The binder covered a largely helical surface of TrbM, a type IV conjugative transfer system protein from Arcobacteraceae. Leucine, cysteine and tyrosine side chains offered nonpolar contacts there, bordered by loops and acidic residues.

Target sequence: MTKIIVGAISASFLTLNLIAAENDFKAELLTGDTKLACEAILCLSSSTRPSECNPSLNHYFSLKAKKWKNTVKLRRNFLKLCPDGGDEIEDLVYKDYRDNFLPNAADPRECTAEYLNKQLENKEEFSYLENKFSLSYRVNPNMPAPCITLFKHPYTAISKPNYICTGEFYTSLEWKLNAKLIRISYKDYTYLPNYEKYEIYIPDGEGGYTNYYKKVPFSKTCWMD

Starting binder, a 63-residue minibinder: MKLQEIFLLIVFSYFERASKGKSPELTKEEKEKLKKIEKETKSPGLKFLIKIFEELVEEIKKK

Predicted starting complex, target first:
Amino acid sequence: MTKIIVGAISASFLTLNLIAAENDFKAELLTGDTKLACEAILCLSSSTRPSECNPSLNHYFSLKAKKWKNTVKLRRNFLKLCPDGGDEIEDLVYKDYRDNFLPNAADPRECTAEYLNKQLENKEEFSYLENKFSLSYRVNPNMPAPCITLFKHPYTAISKPNYICTGEFYTSLEWKLNAKLIRISYKDYTYLPNYEKYEIYIPDGEGGYTNYYKKVPFSKTCWMD
Amino acid sequence: MKLQEIFLLIVFSYFERASKGKSPELTKEEKEKLKKIEKETKSPGLKFLIKIFEELVEEIKKK
Repeated sequence: MTKIIVGAISASFLTLNLIAAENDFKAELLTGDTKLACEAILCLSSSTRPSECNPSLNHYFSLKAKKWKNTVKLRRNFLKLCPDGGDEIEDLVYKDYRDNFLPNAADPRECTAEYLNKQLENKEEFSYLENKFSLSYRVNPNMPAPCITLFKHPYTAISKPNYICTGEFYTSLEWKLNAKLIRISYKDYTYLPNYEKYEIYIPDGEGGYTNYYKKVPFSKTCWMD
Repeated sequence: MKLQEIFLLIVFSYFERASKGKSPELTKEEKEKLKKIEKETKSPGLKFLIKIFEELVEEIKKK
């Protein structure tokens, strides 16, 4: 009889503990992450943000996976923690905004001219200047798709930078020199000021030869606000 | 314009003022619009989001 009574009490005690633990977990989600999710929705609705937005937005934009589609899922699931009723039929426009627009929109800090000017595109190709395969570089002229989405924001105007460079690739040597190298004749070379001159000596086992170039500076400040 | 859109425009206008060091108060017009939206909406979620916004305004005002 004592063993049966202890067994029944233990089962009831374990059930109550599991229910209490589940309720504590749900309450913590409601007060912590739920508040952050709601604040993120509000703060993401404006391009100009007071510092009180930093905790929620820093957390939101820290949700990252290797693939963009998985980052979108993480961010969508986070925003859905806000009990804002976005699944209601009347709020289908709001639901689309919260569930599709916001998670697919970039962090505005990653869509500025300053940030975009640091995003290089490279490709491997044969360099006749360096006589080997090497990387060629440009400031990436392609606006990232998440930034394109951000600039379509339905409720606030966000300034879109413009690309003003030629978009051509430069060899590793040209990139290091910050200048395009244009091959010219020796006669034309002698008329250049010294700061425009560049030469490459090419050994060939028979004394070699020199190619002559005009340096044409290029800007790496391609995106402008 | 739908109620959620009007609400989010109020949020934008307020955050612009507050982030530029201007008055941290909601205007009388903004307060009246929020009250009207809260009364007219059938969405409990929009009402909840308005309450979270008002709490955030109070946090900003304490600065």

The binder's first helix lay against the target's Leu42, Ser46, Tyr94 and Tyr155, while its third helix ran across Cys38 and Leu42 toward Glu52. All structures and outcomes here were computed, and none was tested in the laboratory. Each trial made substitutions in the binder and was compared with the best design so far.

## Trial 1: Positions 52 and 53

Ile52→Leu and Phe53→Leu together lowered predicted affinity. Both original residues had rested on the target's Leu42. Leu52 kept only its contact with the target's Cys38, and Leu53 hardly reached Leu42. Poorer coverage of that hydrophobic side chain may explain why the pair was dropped.

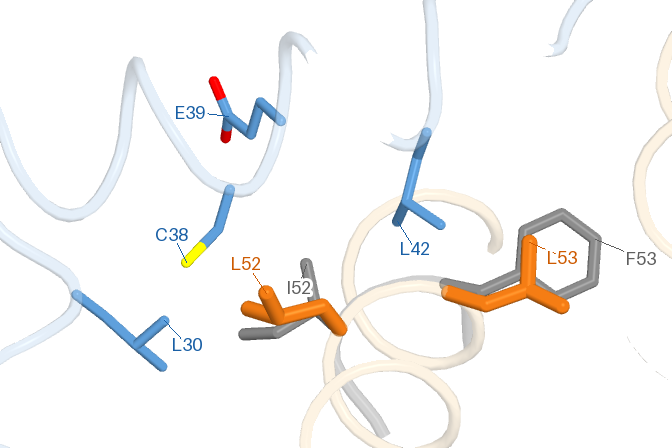
Ile52→Leu and Phe53→Leu near the target's Cys38 and Leu42, with old side chains gray, new ones orange and target residues blue. In every panel, a dashed line is a polar contact in that particular model; the text follows the consensus of the predictions, so the two can differ.

## Trial 2: Positions 9 and 16

With Leu9→Met and Glu16→Arg, the binder was predicted to bind more weakly. Leu9 had packed against the target's Tyr155, whereas methionine found no stable partner. Arg16 replaced a glancing contact with the target's Thr48 by a hydrogen bond to the Tyr155 backbone, but the pair was not kept.

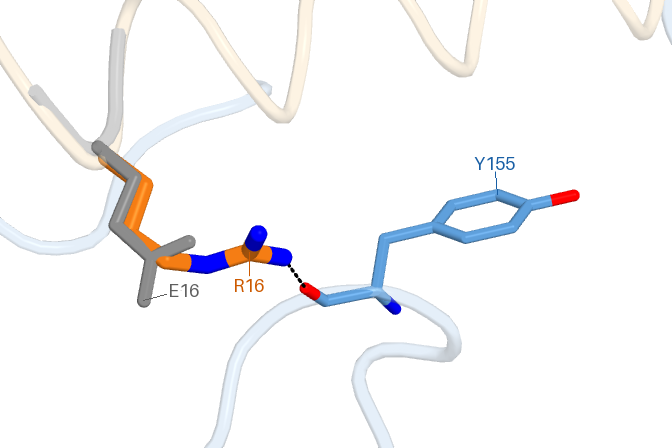
Glu16→Arg beside the target's Tyr155, with the old binder laid onto the new pose.

## Trial 3: Position 4

Gln4→Ile improved predicted binding and was carried forward. Glutamine had leaned on the target's Tyr94. Isoleucine kept that contact, added the target's Val93, and hydrogen-bonded through its backbone to the target's Glu90. A branched hydrocarbon probably suited these nonpolar neighbors better than an amide, which is costly to remove from water.

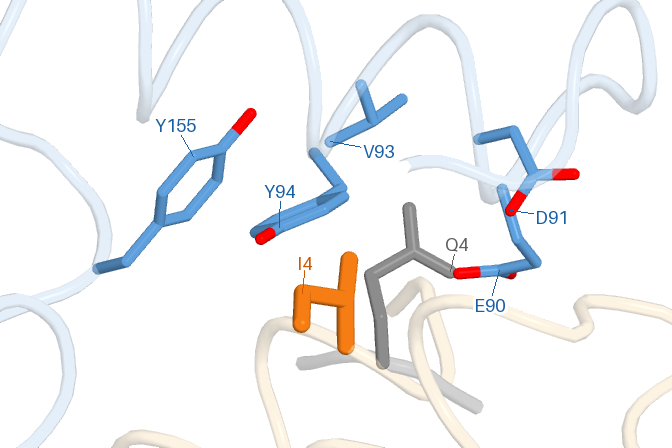
Gln4→Ile among the target's Glu90, Val93 and Tyr94.

## Trial 4: Position 5

Glu5→Leu reduced predicted binding. Glutamate had both packed against the target's Tyr155 and hydrogen-bonded to it. Leucine preserved the packing, but its side chain cannot form hydrogen bonds, which likely accounts for the loss. Glu5 stayed.

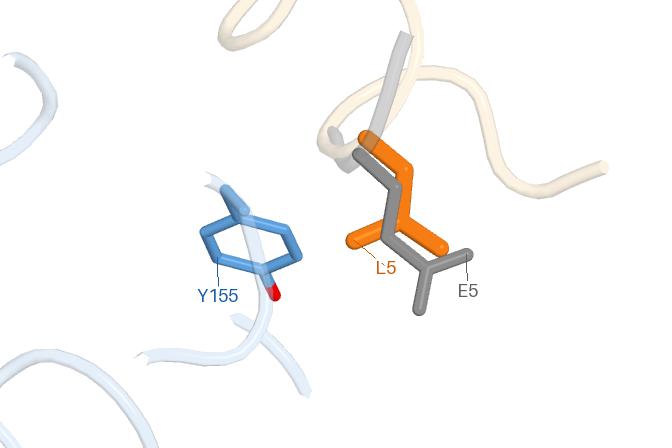
Glu5→Leu next to the target's Tyr155.

## Trial 5: Positions 12 and 52

Phe12→Gln and Ile52→Thr raised predicted affinity, and both entered the best design so far. Phe12 had lain against the target's Ser46 and Thr156. Glutamine still touched Ser46 and formed hydrogen bonds to the target's backbone at Ser45 and Tyr155. An amide can both donate and accept such bonds, which suits exposed backbone.

Thr52 retained isoleucine's contacts with the target's Cys38, Glu39 and Leu42. The new hydrogen bonds offer a plausible explanation, though neither substitution was tried alone.

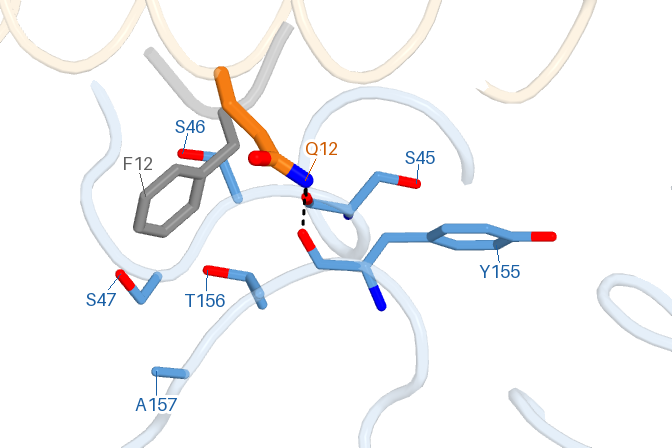
Phe12→Gln near the target's Ser45, Ser46, Tyr155 and Thr156.

## Trial 6: Positions 46 and 63

Predicted affinity was lower after Leu46→His and Lys63→His. Leu46 had only grazed the target's Glu90, while His46 packed on the target's Tyr94 and hydrogen-bonded to its Asp87 and the backbone of its Asp84. His63 still touched the target's Glu52 but lacked lysine's salt bridge. The binder also adopted a different pose, making the cause hard to assign. Neither change was retained.

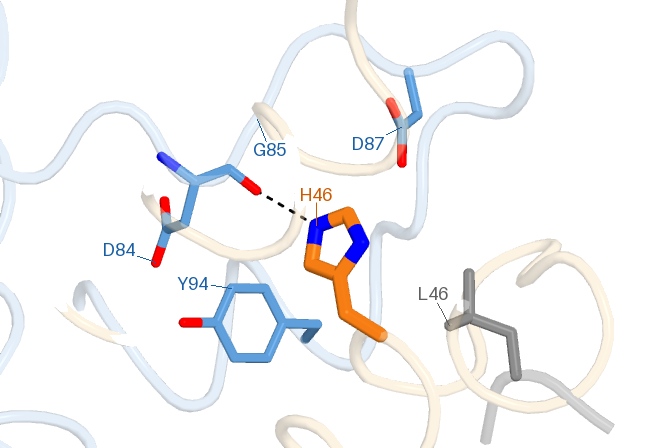
Leu46→His near the target's Asp84, Asp87 and Tyr94, with the old binder laid onto the new pose.

## Trial 7: Positions 3 and 8

Leu3→Met and Leu8→Lys gave a binder predicted to bind far more weakly, and were discarded. Met3 lost leucine's contact with the target's Glu90. Leu8 had sat against the target's Ser45 and Tyr155; lysine kept only Tyr155, adding a hydrogen bond to it. Placing a charge in a packed position without a salt bridge may have been costly, although Met3 could share the blame.

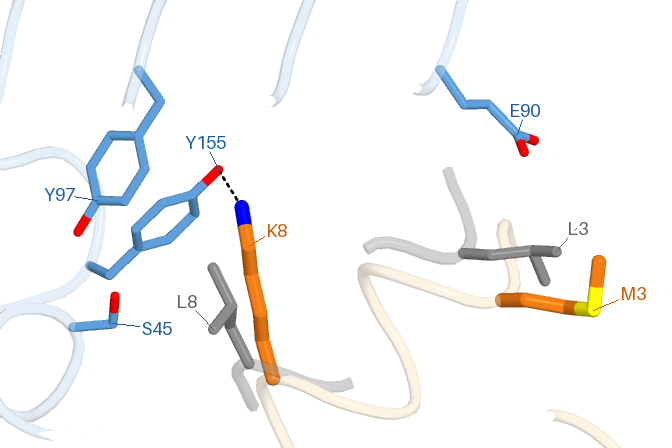
Leu8→Lys and Leu3→Met with the target's Ser45, Glu90, Tyr97 and Tyr155.

## Trial 8: Position 9

Leu9→Glu left predicted binding essentially unchanged. By this stage Leu9 had no lasting contact with the target, and glutamate made none either, which probably explains the tolerance for a charge. Leucine remained.

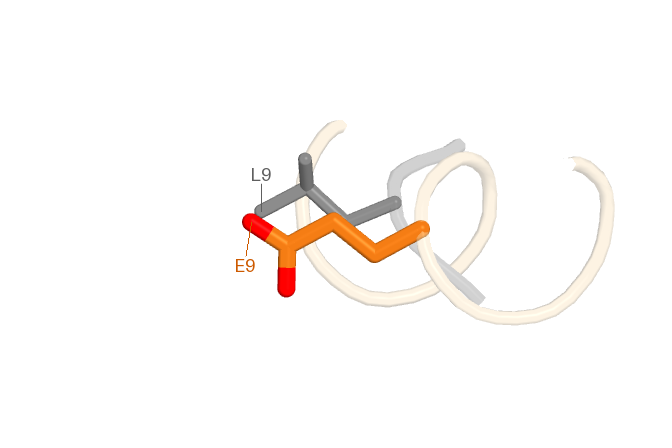
Leu9→Glu, with no target residue close enough to be drawn.

## Trial 9: Position 45

The Gly45→Tyr variant was predicted to bind more weakly. Glycine had skimmed the target's Pro83–Gly85 loop and Tyr94. Tyrosine packed against the target's Asp84, Glu90, Asp91 and Tyr94 and hydrogen-bonded to the Glu90 backbone. However, the binder's Leu49 lost touch with the target's Ile41 and Cys82, suggesting that the bulky ring disturbed the packing nearby. Glycine was kept.

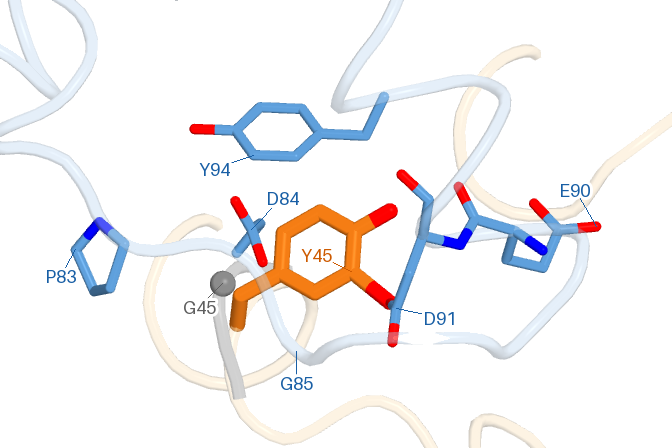
Gly45→Tyr among the target's Asp84, Glu90, Asp91 and Tyr94.

## Trial 10: Positions 4 and 43

Ile4→Gln with Ser43→Gln reduced predicted binding and was set aside. Gln4 stayed on the target's Tyr94 but exchanged the backbone hydrogen bond to its Glu90 for a bond to its Asp91. Gln43 lost serine's hydrogen bond to that aspartate. The result agreed with the earlier preference for isoleucine, though both substitutions may have contributed.

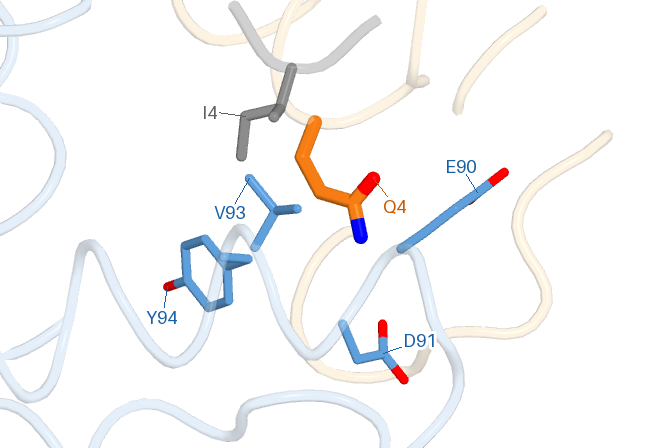
Ile4→Gln near the target's Glu90, Asp91, Val93 and Tyr94.

## Trial 11: Position 16

Glu16→Asp made no clear difference to predicted affinity and was not adopted. Both acids merely brushed the target's Thr48, so shortening the side chain apparently sacrificed little.

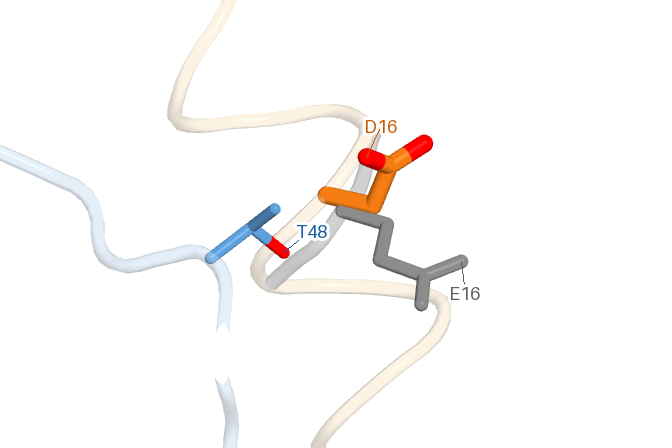
Glu16→Asp beside the target's Thr48.

## Trial 12: Positions 55 and 56

After Glu55→Thr and Leu56→Met, predicted binding was about the same. Position 55 remained at the fringe of the target's Lys35. Methionine packed against the target's Glu39 and Glu52, where leucine had scarcely met Glu52. Nonpolar contact with acidic residues may have been worth little, and the pair was left out.

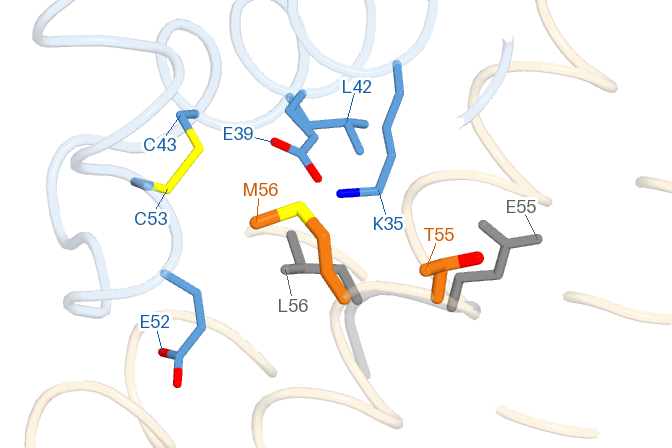
Leu56→Met and Glu55→Thr near the target's Lys35, Glu39 and Glu52.

## Trial 13: Positions 43 and 52

Ser43→Gly and Thr52→Arg left predicted affinity level, so neither was taken forward. Gly43 gave up serine's hydrogen bond to the target's Asp91. Arg52 preserved threonine's packing and formed a salt bridge with the target's Glu39, but also approached its positively charged Lys35. These gains and losses may have cancelled.

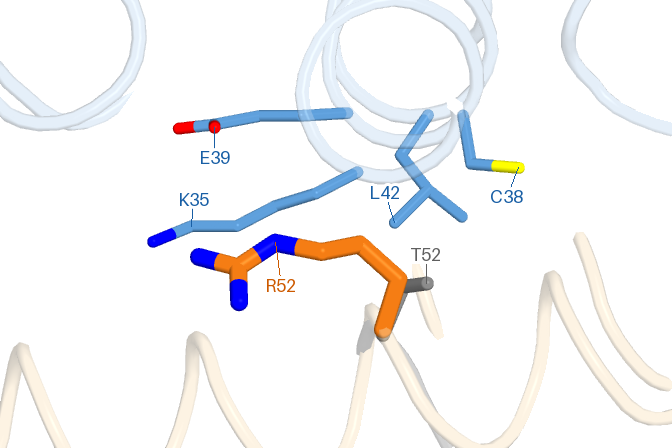
Thr52→Arg among the target's Lys35, Cys38, Glu39 and Leu42.

## Trial 14: Positions 43 and 49

Ser43→His combined with Leu49→Trp lowered predicted affinity. Histidine maintained a hydrogen bond to the target's Asp91. Leu49 had nestled among the target's Cys38, Ile41, Leu42, Cys82 and Tyr94. Tryptophan reached the target's Tyr97 and hydrogen-bonded to Tyr94, but lost both cysteines. The larger ring may have fitted this hollow poorly, and the pair was rejected.

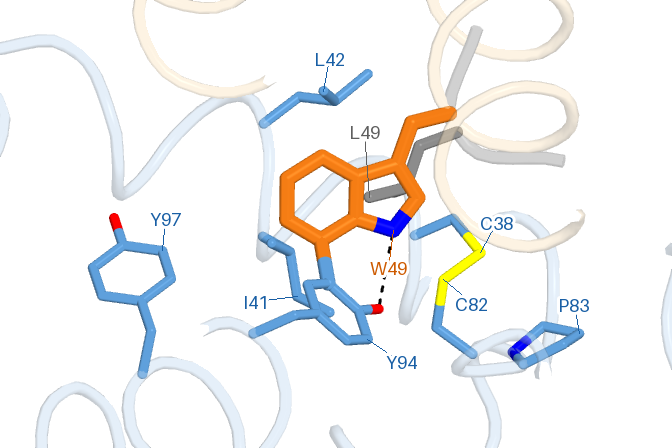
Leu49→Trp with the target's Cys38, Ile41, Leu42, Cys82, Tyr94 and Tyr97.

## Trial 15: Positions 15 and 26

With Phe15→Tyr and Leu26→Phe, predicted binding was reduced, and neither was kept. Tyr15 retained phenylalanine's contacts with the target's Cys43, Ser46, Pro50 and Cys53 and added its Leu42. Position 26 made no steady contact in either form. Other contacts along the binder's first helix were both gained and lost, leaving no clear explanation.

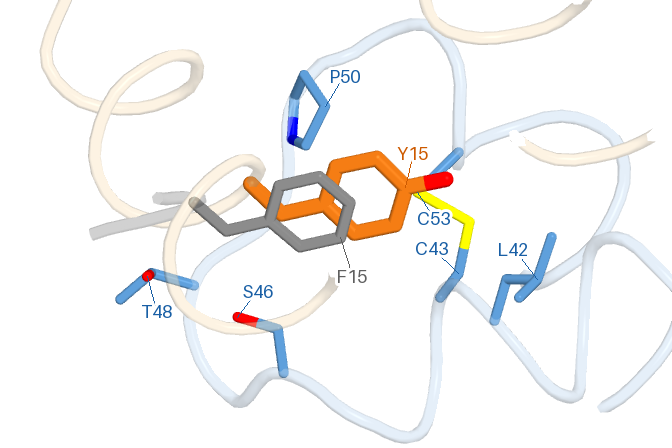
Phe15→Tyr against the target's Leu42, Cys43, Ser46, Pro50 and Cys53.

## Trial 16: Positions 41 and 43

Thr41→Pro and Ser43→Gly produced a binder predicted to bind more tightly, and both were kept. In this binder loop, Pro41 traded threonine's hydrogen bond to the target's Glu90 for packing on its Glu88. Gly43 bonded to the target's Asp91 through its backbone, where serine had also made a hydrogen bond. The binder's Leu3 gained a backbone hydrogen bond to Glu90, and its Leu46 settled against the same residue.

Proline restricts a backbone, while glycine permits unusual turns, so together they may have shaped the loop to fit the target. Gly43 had brought no net gain alongside Arg52, and Pro41 was never tried alone, so the credit belongs to the pair.

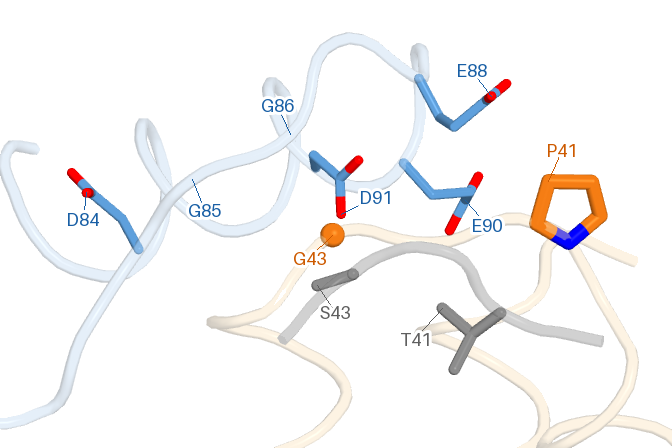
Ser43→Gly and Thr41→Pro near the target's Glu88, Glu90 and Asp91.

## The resulting design

The best design overall carried Gln4→Ile, Phe12→Gln, Thr41→Pro, Ser43→Gly and Ile52→Thr. Its predicted affinity was far higher than that of the starting binder, and its interface was modelled with confidence.

Final sequence: MKLIEIFLLIVQSYFERASKGKSPELTKEEKEKLKKIEKEPKGPGLKFLIKTFEELVEEIKKK

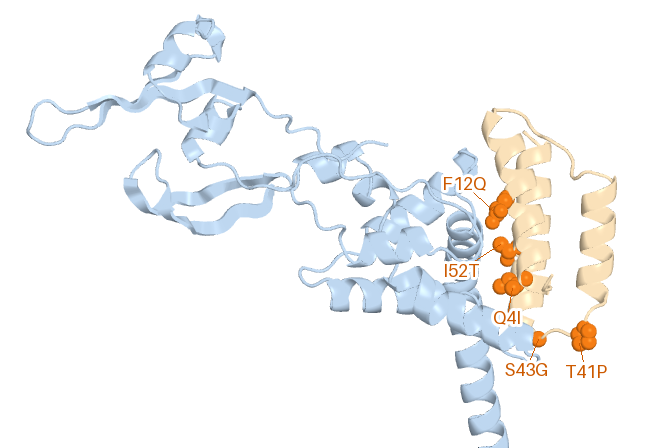
The whole final complex, with the target pale blue, the binder pale orange and side chains that differ from the start shown as orange spheres.

## What this target wants from a binder

The predictions favored nonpolar side chains at the core of the interface: the binder's Ile4 on the target's Tyr94, Leu8 on Tyr155, Phe15 near Pro50, and Leu49 and Phe53 on Leu42. The binder's Phe7 and Phe48 also packed on the target but were never varied.

Polar groups were favored where they had suitable partners: the binder's Glu5 by the target's Tyr155, Gln12 by exposed backbone, and Lys63 by Glu52. Near the target's acidic Glu88, Glu90 and Asp91, the preferred binder had Pro41 with Gly43, and a glycine at position 45. Binder positions 9, 16, 55 and 56 tolerated some change, and position 52 accepted threonine or arginine, each alongside another substitution.

The predictions argued against a bulky ring at binder position 45 and a leucine at position 5. Less certainly, because they came in paired changes, they disfavored a charge at position 8, tryptophan at 49 and thinner coverage of the target's Leu42. Added contacts did not reliably improve predicted binding, especially when existing packing was lost.